Client: How does a nanobody grip a site that mixes exposed backbone, greasy side chains and charges? My target is an HTH gntR-type domain-containing protein from Bacillota.

Target: MELNNTIAKPLYKQLEDQLKEEIDTGKRKAGSRLPTENELSTTYNVSRVTVRKALAGLSELGYLDRKSGKGTFVAEKRIQRNISKGVTGFSEMCRTMGAVPGAKTIKIAIEDPTEKDMELMHITPDKKILVLERIRYADEKPVLLEINRFPESFSFLFGENLNDTSLYDVLQNHNIIFDHSDKTLDIVFASAQEAKILGISKGYPLLRIESTIYNTDCSLVQRCKQLCIGDKFKFTI

Starting nanobody: QVQLVESGGGLVQVGGSLRLSCVVSGSISGNYNMGWYRQAPGKRREMVADIYSGDITNYAGSVKGRFTISRDNAKKTSYLQMNNVKPEDTGVYYCRLNYYREYWGQGTQVTVSS

Computed backbone of the complex, before any changes:
């Protein structure tokens, strides 16, 4: 495709958009090597400065990965995640980056509380909790295992469709709002069962995010644990 | 109301096989988990196998590799295939449903004879 310097859109943006389209449609596959700057300059009849600017723009958008001494490659997609006190649903994160969100419910169960549940949720041992476990997908690939622990009053979730749906949206339909959260983060390594569920090797590095999530009235909504496959995410703060 | 009906228990020889079934009667829909527990005379009820909504299974160490849990969602049924049974597998086997609360069946006797 030829670039056209007689239209208002700059040549580097035209090249950026052309390469982005080729990546998005699969004409340039993830992990493949791009032509050199000289080759792109010749192919599109633009200056090397224009090529560098377009490639820099695509790299900043996460489309390209420069490997020192080896060239420029089409990047594997990573889920962009802002770690803050606010609450953003996984489905929204996927849509913002142009990925298709998915979910598969592994487990929904009424269980006795753990000591940590009793402490953090202010419940006695005779109370029950609801435990929800889901695999979350981006573009049909597993990217995290999510474990939610709710007060028993959330047992209405048994009747909800939680496959390929947003838990955030389901809860909003029940007038439950995620207002704010307290989070902790650490690195853990996948157990045999976690590895089987996520389709990764035992011992694979996971970022563990543990959250306590509150409604606008500061009442507890849930405790949440997310086991994120480390190389599928890029985190900002 | 929701009830659990177990079947398939009985007498089986050491090294033999037996298949237990549990049918959920009543109105259930959406997400639920099923499982099998057992109780030998004078012992506490113990987990044997669980199967969750995503067909993820969990087994007691004493039965891993010998027993298989499965489910048929259209029939609201879980199955416990017991292979290579041992005398210590003798006991009353209880079906468990986790759906808004825990439900238990009445139990079915399994007796392993030499």
């Amino acid at each position: 495709m030829e670039l056209n310097n007689t239209i208002a859109k700059p040549l580097y943006k035209q090249l950026e958009d052309q390469l982005k389209e080729e990546i998005d449609t699969g004409k340039r596959k993830a992990g493949s090597r791009l032509p050199t700057e000289n080759e792109l300059s010749t192919t599109y009849n633009v200056s090397r400065v224009t090529v560098r600017k377009a490639l820099a723009g695509l790299s900043e958008l996460g489309y390209l990965d420069r490997k020192s001494g080896k060239g420029t490659f089409v990047a594997e997609k990573r889920i962009q995640r802002n770690i803050s006190k606010g609450v953003t649903g996984f489905s929204e994160m996927c849509r913002t980056m142009g990925a298709v969100p998915g979910a598969k419910t592994i487990k929904i169960a009424i269980e006795d509380p753990t000591e940590k549940d009793m402490e953090l949720m202010h419940i006695t041992p005779d109370k029950k909790i609801l435990v929800l476990e889901r695999i979350r997908y981006a573009d049909e690939k597993p990217v995290l295992l999510e474990i939610n622990r709710f007060p028993e009053s959330f047992s209405f979730l048994f009747g909800e469709n939680l496959n390929d749906t947003s838990l955030y949206d389901v809860l909003q339909n029940h007038n439950i709002i995620f207002d704010h959260s307290d989070k902790t983060l650490d690195i853990v390594f996948a157990s045999a069962q976690e590895a089987k569920i996520l389709g990764i090797s035992k011992g694979y590095p996971l970022l563990r995010i543990e959250s306590t999530i509150y409604n606008t009235d500061c009442s507890l909504v849930q405790r949440c644990k997310q086991l994120c496959i480390g190389d599928k995410f890029k985190f900002t703060i | 109301q929701v009830q659990l009906v177990e079947s398939g228990g009985g007498l089986v020889q050491v090294g033999g096989s037996l298949r237990l079934s549990c049918v959920v009667s009543g109105s259930i829909s959406g997400n639920y988990n099923m499982g099998w527990y057992r109780q030998a005379p004078g012992k506490r009820r113990e987990m044997v196998a669980d199967i969750y909504s995503g067909d993820i299974t969990n087994y007691a160490g004493s039965v891993k590799g010998r027993f298989t849990i499965s489910r048929d969602n259209a029939k609201k049924t879980s199955y416990l295939q017991m292979n290579n049974v041992k005398p210590e597998d003798t006991g009353v086997y209880y079906c468990r449903l986790n759906y808004y609360r825990e439900y238990w069946g009445q139990g079915t006797q399994v007796t392993v004879s030499s």

Consultant: It has to cover the nonpolar surface while finding partners for the polar groups it takes away from water. Every structure and outcome here is a computed prediction, with nothing measured at the bench. Numbering is sequential along each chain, not by an antibody scheme.

Client: The binder's Arg101, in CDR3, grazes target Ile110. Does Arg101His diminish binding?

Consultant: No, predicted binding is about the same. Histidine brushes target Glu152, trading one marginal contact for another. The starting sequence remains the working design.

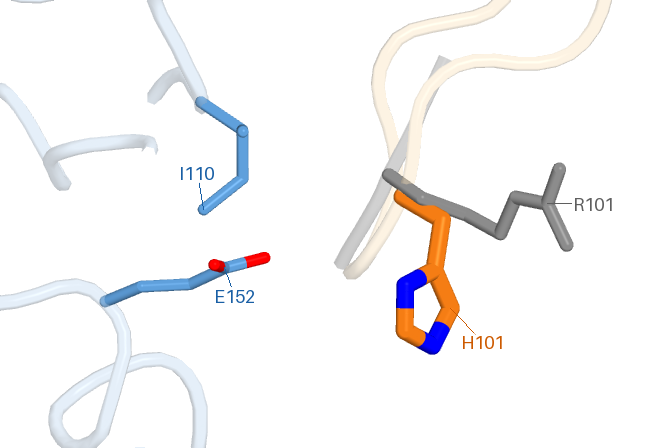
Arg101His near target Ile110 and Glu152, with the old side chain gray, the new one orange and target residues blue. Dashes in these pictures mark polar contacts in a single prediction; the description keeps to bonds found in a majority of the models.

Client: Binder Tyr100 rests against target Ser155 and Phe158 and hydrogen-bonds to the Gly159 backbone. Would Tyr100Met bind better or worse?

Consultant: Worse; modelled binding drops. The mutant has no reliable placement, but losing both ring and hydroxyl is a plausible cause.

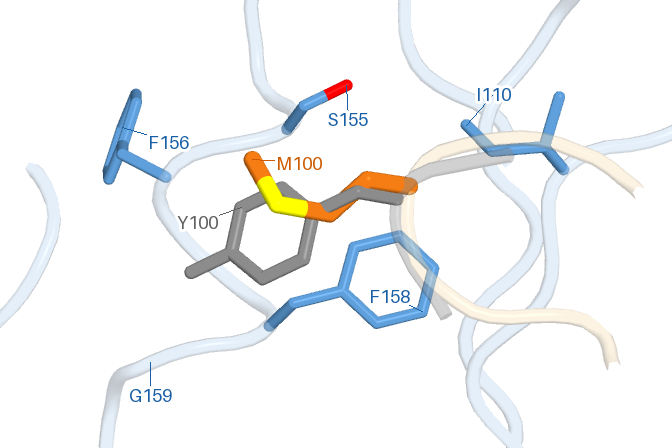
Tyr100Met with target Ser155, Phe158 and Gly159.

Client: Binder Asn98 touches target Ala109 and hydrogen-bonds to the Ile110 backbone. Is Asn98Met expected to enhance or reduce affinity?

Consultant: It is expected to reduce it sharply, leaving the pose uncertain. Methionine probably cannot replace the amide's hydrogen bond.

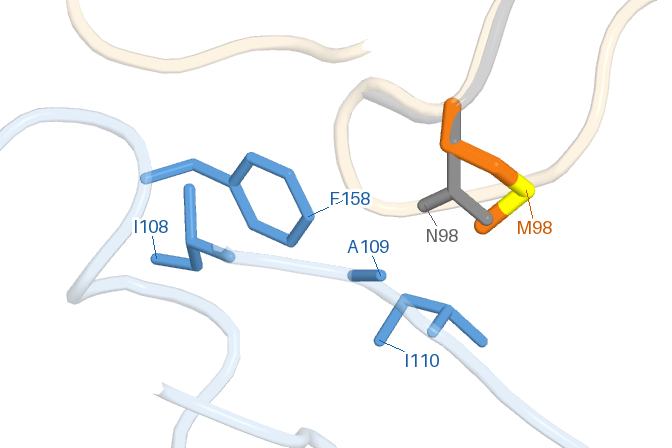
Asn98Met, overlaid on the earlier pose, with target Ala109 and Ile110.

Client: In CDR1, Asn33 hydrogen-bonds to the backbone of target Ile108. Is binding diminished with Asn33Asp?

Consultant: Yes, greatly, in the prediction, and no dependable pose emerges. Aspartate lacks the amide's hydrogen-bond donor, and its charge may sit badly beside a backbone carbonyl.

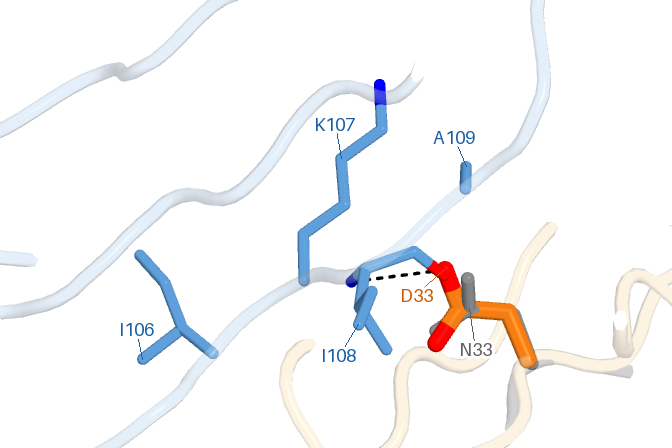
Asn33Asp with target Lys107, Ile108 and Ala109.

Client: In CDR2, Tyr52 lies against target Lys107, while Ser53 skims Thr105, Ile106 and Ile108. Is a mutant combining Tyr52Gly and Ser53Val with Asn98Leu, at the Ile110 hydrogen bond, worth ordering?

Consultant: It is predicted to bind far worse, with no settled placement. Losing the Asn98 amide again could suffice, but the three effects cannot be separated.

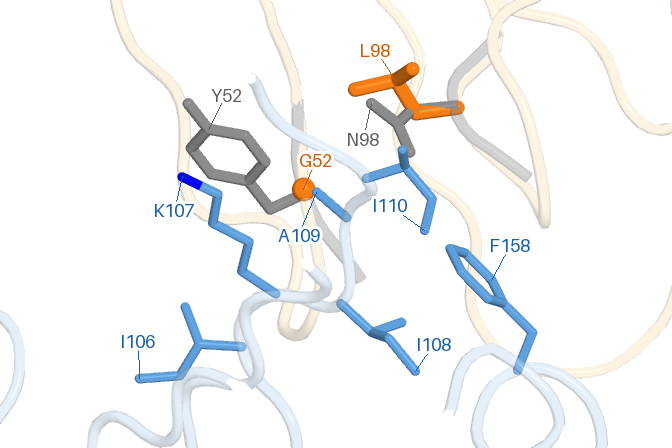
Asn98Leu and Tyr52Gly, overlaid on the earlier pose, with target Lys107, Ala109 and Ile110.

Client: Binder Tyr99 leans on target Phe158. Should Tyr99Gly raise or lower affinity?

Consultant: A large reduction is expected. The new contacts are unclear; glycine removes the ring and may loosen CDR3.

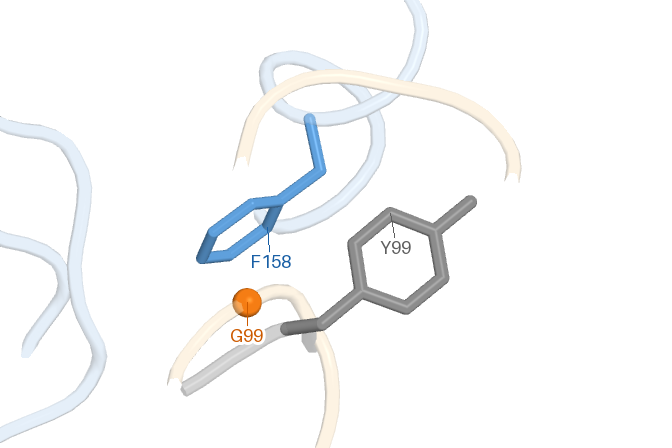
Tyr99Gly with target Phe158.

Client: Does Tyr99Leu, at that same contact, weaken binding?

Consultant: Yes, predicted binding falls steeply, again without a trustworthy pose. Hydrophobicity alone seems insufficient, so tyrosine's shape may matter.

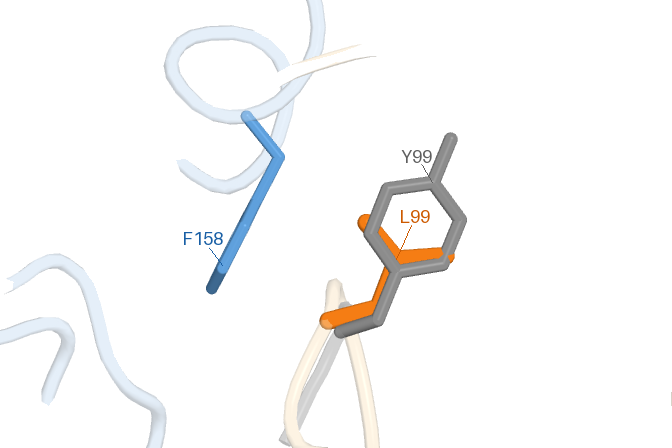
Tyr99Leu with target Phe158.

Client: Binder Asn31 touches target Ile108 and hydrogen-bonds to the Phe158 and Glu160 backbones. Tyr52 meets target Lys107, and Thr57 grazes target Gln193. Are Asn31Ile, Tyr52Trp and Thr57Glu together better or worse?

Consultant: Better; computed binding improves, and this becomes the working design. Ile31 covers target Thr105 and Ile108, Trp52 spans Ile106, Lys107 and Glu133, and Glu57 still only grazes Gln193. Binder Ser53 gains hydrogen bonds to the target's Ile106 and Lys107 backbones, and binder Asn58 gains one to Gln193. Broader packing along the strand probably helps, though no single mutation can take the credit.

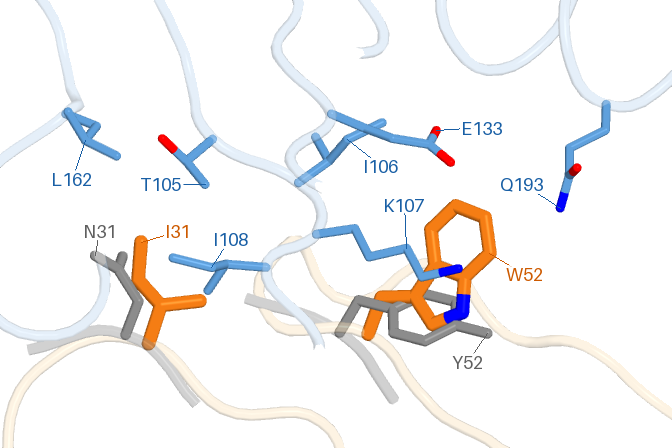
Asn31Ile and Tyr52Trp with target Thr105, Ile106, Lys107, Ile108 and Glu133.

Client: Binder Tyr100 still meets target Ser155, Phe158 and Gly159. Is Tyr100Asn enhancing or reducing?

Consultant: It is expected to be strongly reducing, with no clear pose. Asparagine can hydrogen-bond but is probably too small to stand in for the ring.

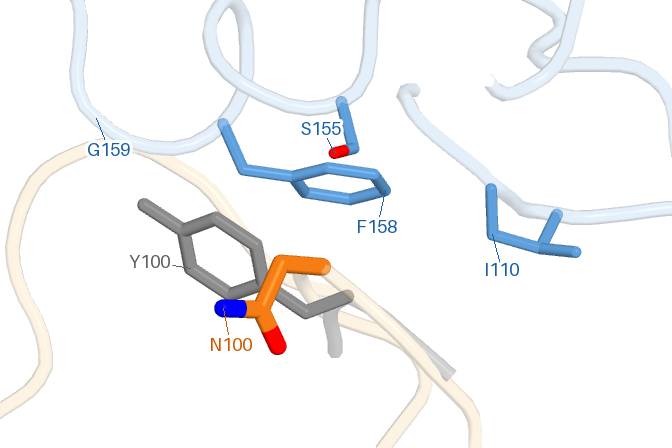
Tyr100Asn with target Ser155, Phe158 and Gly159.

Client: Binder Asn33 now only skims target Lys107, Ile108 and Ala109, while Trp52 and Tyr100 hold the contacts just described. Do Asn33Glu, Trp52Gln and Tyr100Met together diminish binding?

Consultant: Yes, predicted binding is diminished. Glu33 forms a salt bridge with target Lys107 but approaches the like charge of Glu111. Gln52 retains only Lys107, and binder Ser53 loses two hydrogen bonds. Met100 and binder Tyr99 rest on target Phe158. The new contacts apparently cannot offset losing two aromatic side chains, although the blame cannot be apportioned.

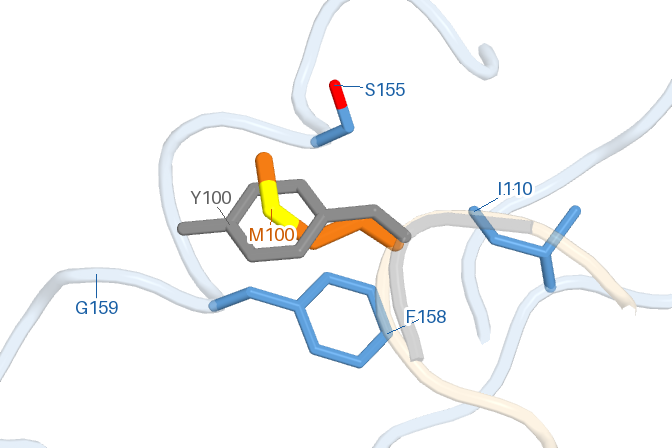
Tyr100Met with target Ser155, Phe158 and Gly159.

Client: Binder Gly30 has no steady contact, Gly54 pairs backbone to backbone with target Ile106, and Tyr99 only brushes Phe158 in the working design. Would Gly30Leu, Gly54His and Tyr99Asp together bind better or worse?

Consultant: Far worse, by prediction, with no credible placement. The earlier Tyr99 mutants make aspartate a suspect, but the other mutations may contribute.

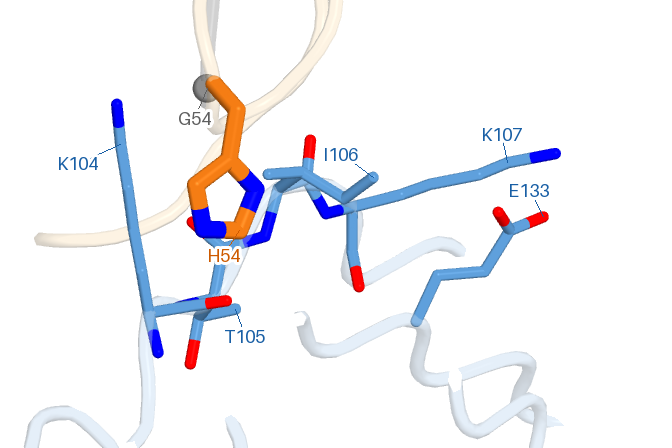
Gly54His, overlaid on the earlier pose, with target Lys104, Thr105 and Ile106.

Client: Binder Ser53 hydrogen-bonds to the backbones of target Ile106 and Lys107. Is Ser53Gly expected to enhance or reduce affinity?

Consultant: It is expected to do neither, so serine stays. Glycine keeps the backbone-to-backbone bond with Ile106, suggesting that the hydroxyl is dispensable.

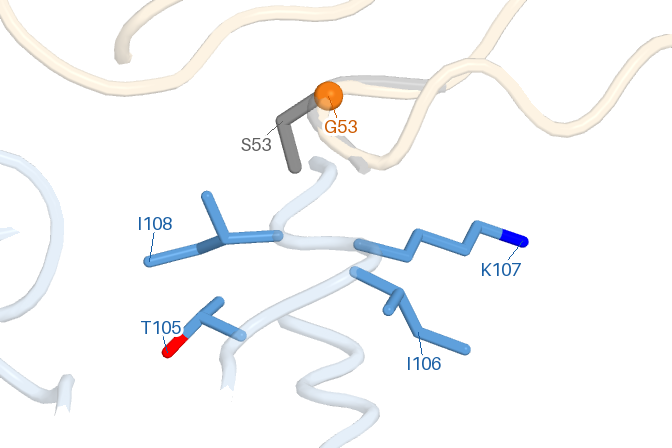
Ser53Gly with target Ile106 and Lys107.

Client: Binder Trp52 covers target Ile106, Lys107 and Glu133. Is binding diminished with Trp52Gly?

Consultant: Yes, modelled binding weakens. Glycine scarcely reaches Ile106 and binder Ser53 loses two hydrogen bonds, although binder Ile56 picks up target Ile197. The indole likely supplies packing and steadies the loop.

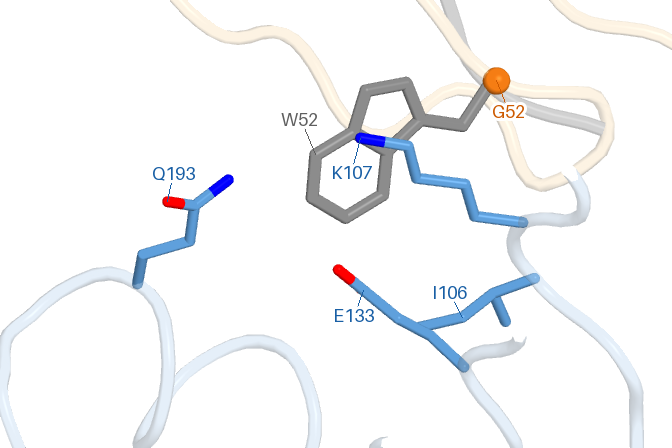
Trp52Gly with target Ile106, Lys107 and Glu133.

Client: I'm considering ordering Gly54Val, at the backbone bond to target Ile106. Better or worse?

Consultant: Better; predicted binding improves, and valine joins the working design. It nestles against Ile106, while binder positions 53 and 54 lose their hydrogen bonds to that strand. Binder Ile56 reaches target Ile197, Arg96 bonds to the target's Ile110 backbone, and Glu102 nears the like charge of target Asp112. The added nonpolar contact may outweigh the lost bonds.

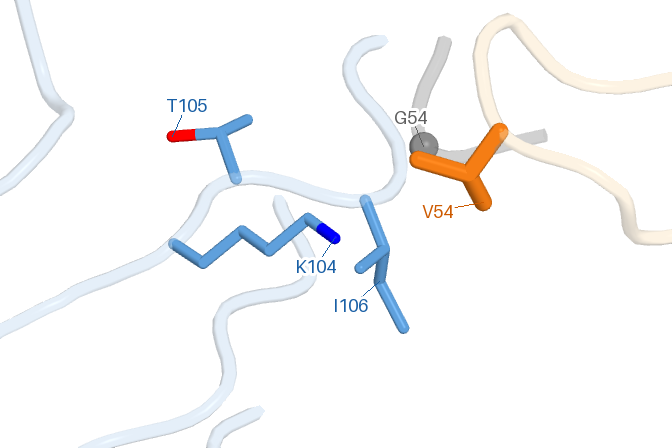
Gly54Val with target Lys104, Thr105 and Ile106.

Client: Besides lying near Asp112, binder Glu102 forms a salt bridge with target Lys128. Should Glu102Met enhance or reduce affinity?

Consultant: It is expected to reduce it greatly, and the pose becomes uncertain. The salt bridge probably matters more than relief from the repulsion.

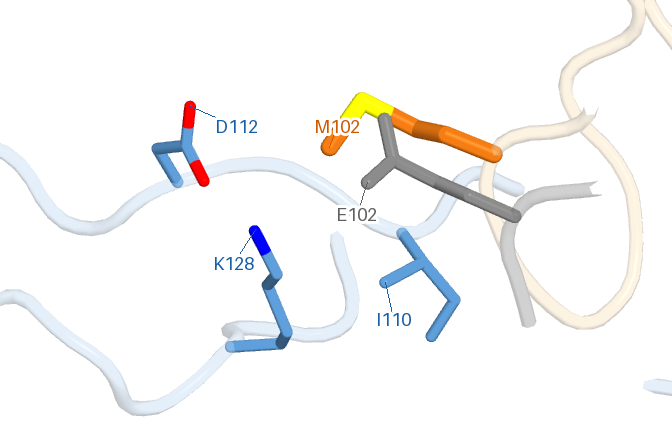
Glu102Met with target Asp112 and Lys128.

Client: Does Tyr100Lys, replacing the ring against target Ser155 and Phe158 and its bond to Gly159, diminish binding?

Consultant: Yes, severely, as modelled. Lysine touches Phe158 and makes a backbone bond with target Ile110, and binder Glu57 gains a backbone hydrogen bond to target Lys196. However, binder Asn33 loses a bond to target Ile108, and Arg96 and Asn98 lose theirs to Ile110. Tyrosine may help seat the surrounding loops.

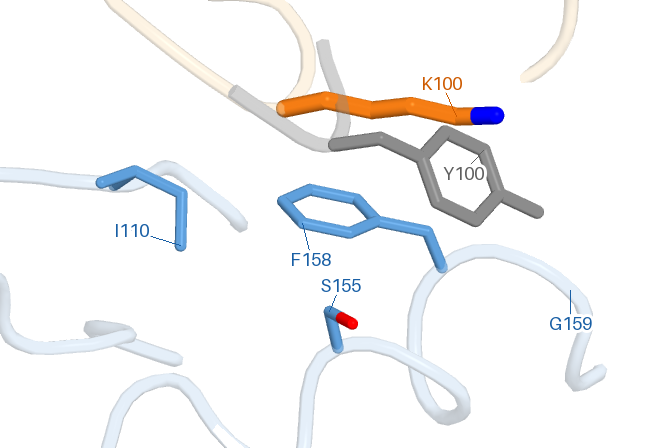
Tyr100Lys with target Ile110, Ser155, Phe158 and Gly159.

Client: Binder Arg96 hydrogen-bonds to the backbone of target Ile110. Would Arg96Leu bind better or worse?

Consultant: Better; computed binding improves, and the working design takes leucine. It makes no steady target contact, so the contacts don't explain the gain.

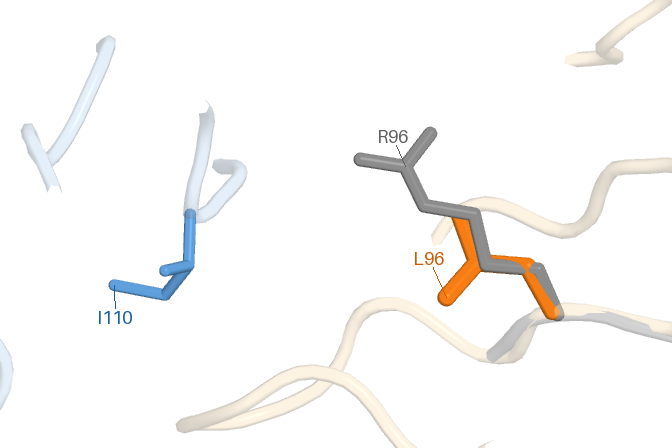
Arg96Leu with target Ile110.

Client: Which design comes out best overall?

Consultant: The one carrying Asn31Ile, Tyr52Trp, Gly54Val, Thr57Glu and Arg96Leu. It is predicted to bind far better than the start, with moderate confidence in its interface.

Final nanobody: QVQLVESGGGLVQVGGSLRLSCVVSGSISGIYNMGWYRQAPGKRREMVADIWSVDIENYAGSVKGRFTISRDNAKKTSYLQMNNVKPEDTGVYYCLLNYYREYWGQGTQVTVSS

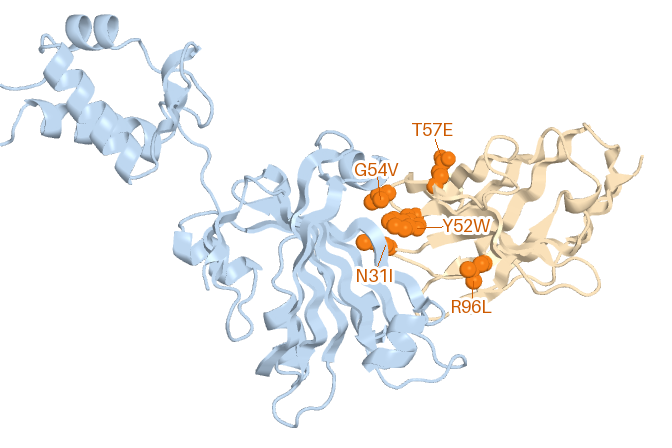
The final complex, with the target pale blue, the binder pale orange and side chains that differ from the start as orange spheres.

Client: So what does this target want from a binder?

Consultant: The predictions favor nonpolar cover for the target strand from Thr105 to Ile108: a large aromatic at binder position 52, valine at 54 and isoleucine at 31, though that isoleucine is never tested alone. Alongside, binder Ile56 meets target Ile197, and Asn58 bonds to target Gln193.

In CDR3, they favor an amide at 98 for the target's Ile110 backbone, tyrosine at 100 for Phe158 and Gly159, and a carboxylate at 102 for Lys128. Leucine is preferred to arginine at 96, while 53 and 101 each tolerate the one replacement tried alone.

They argue against shrinking position 52, putting an acid at 33, making 98 or 102 hydrophobic, or giving up Tyr99 or Tyr100, even though Tyr99 does not always make much direct contact.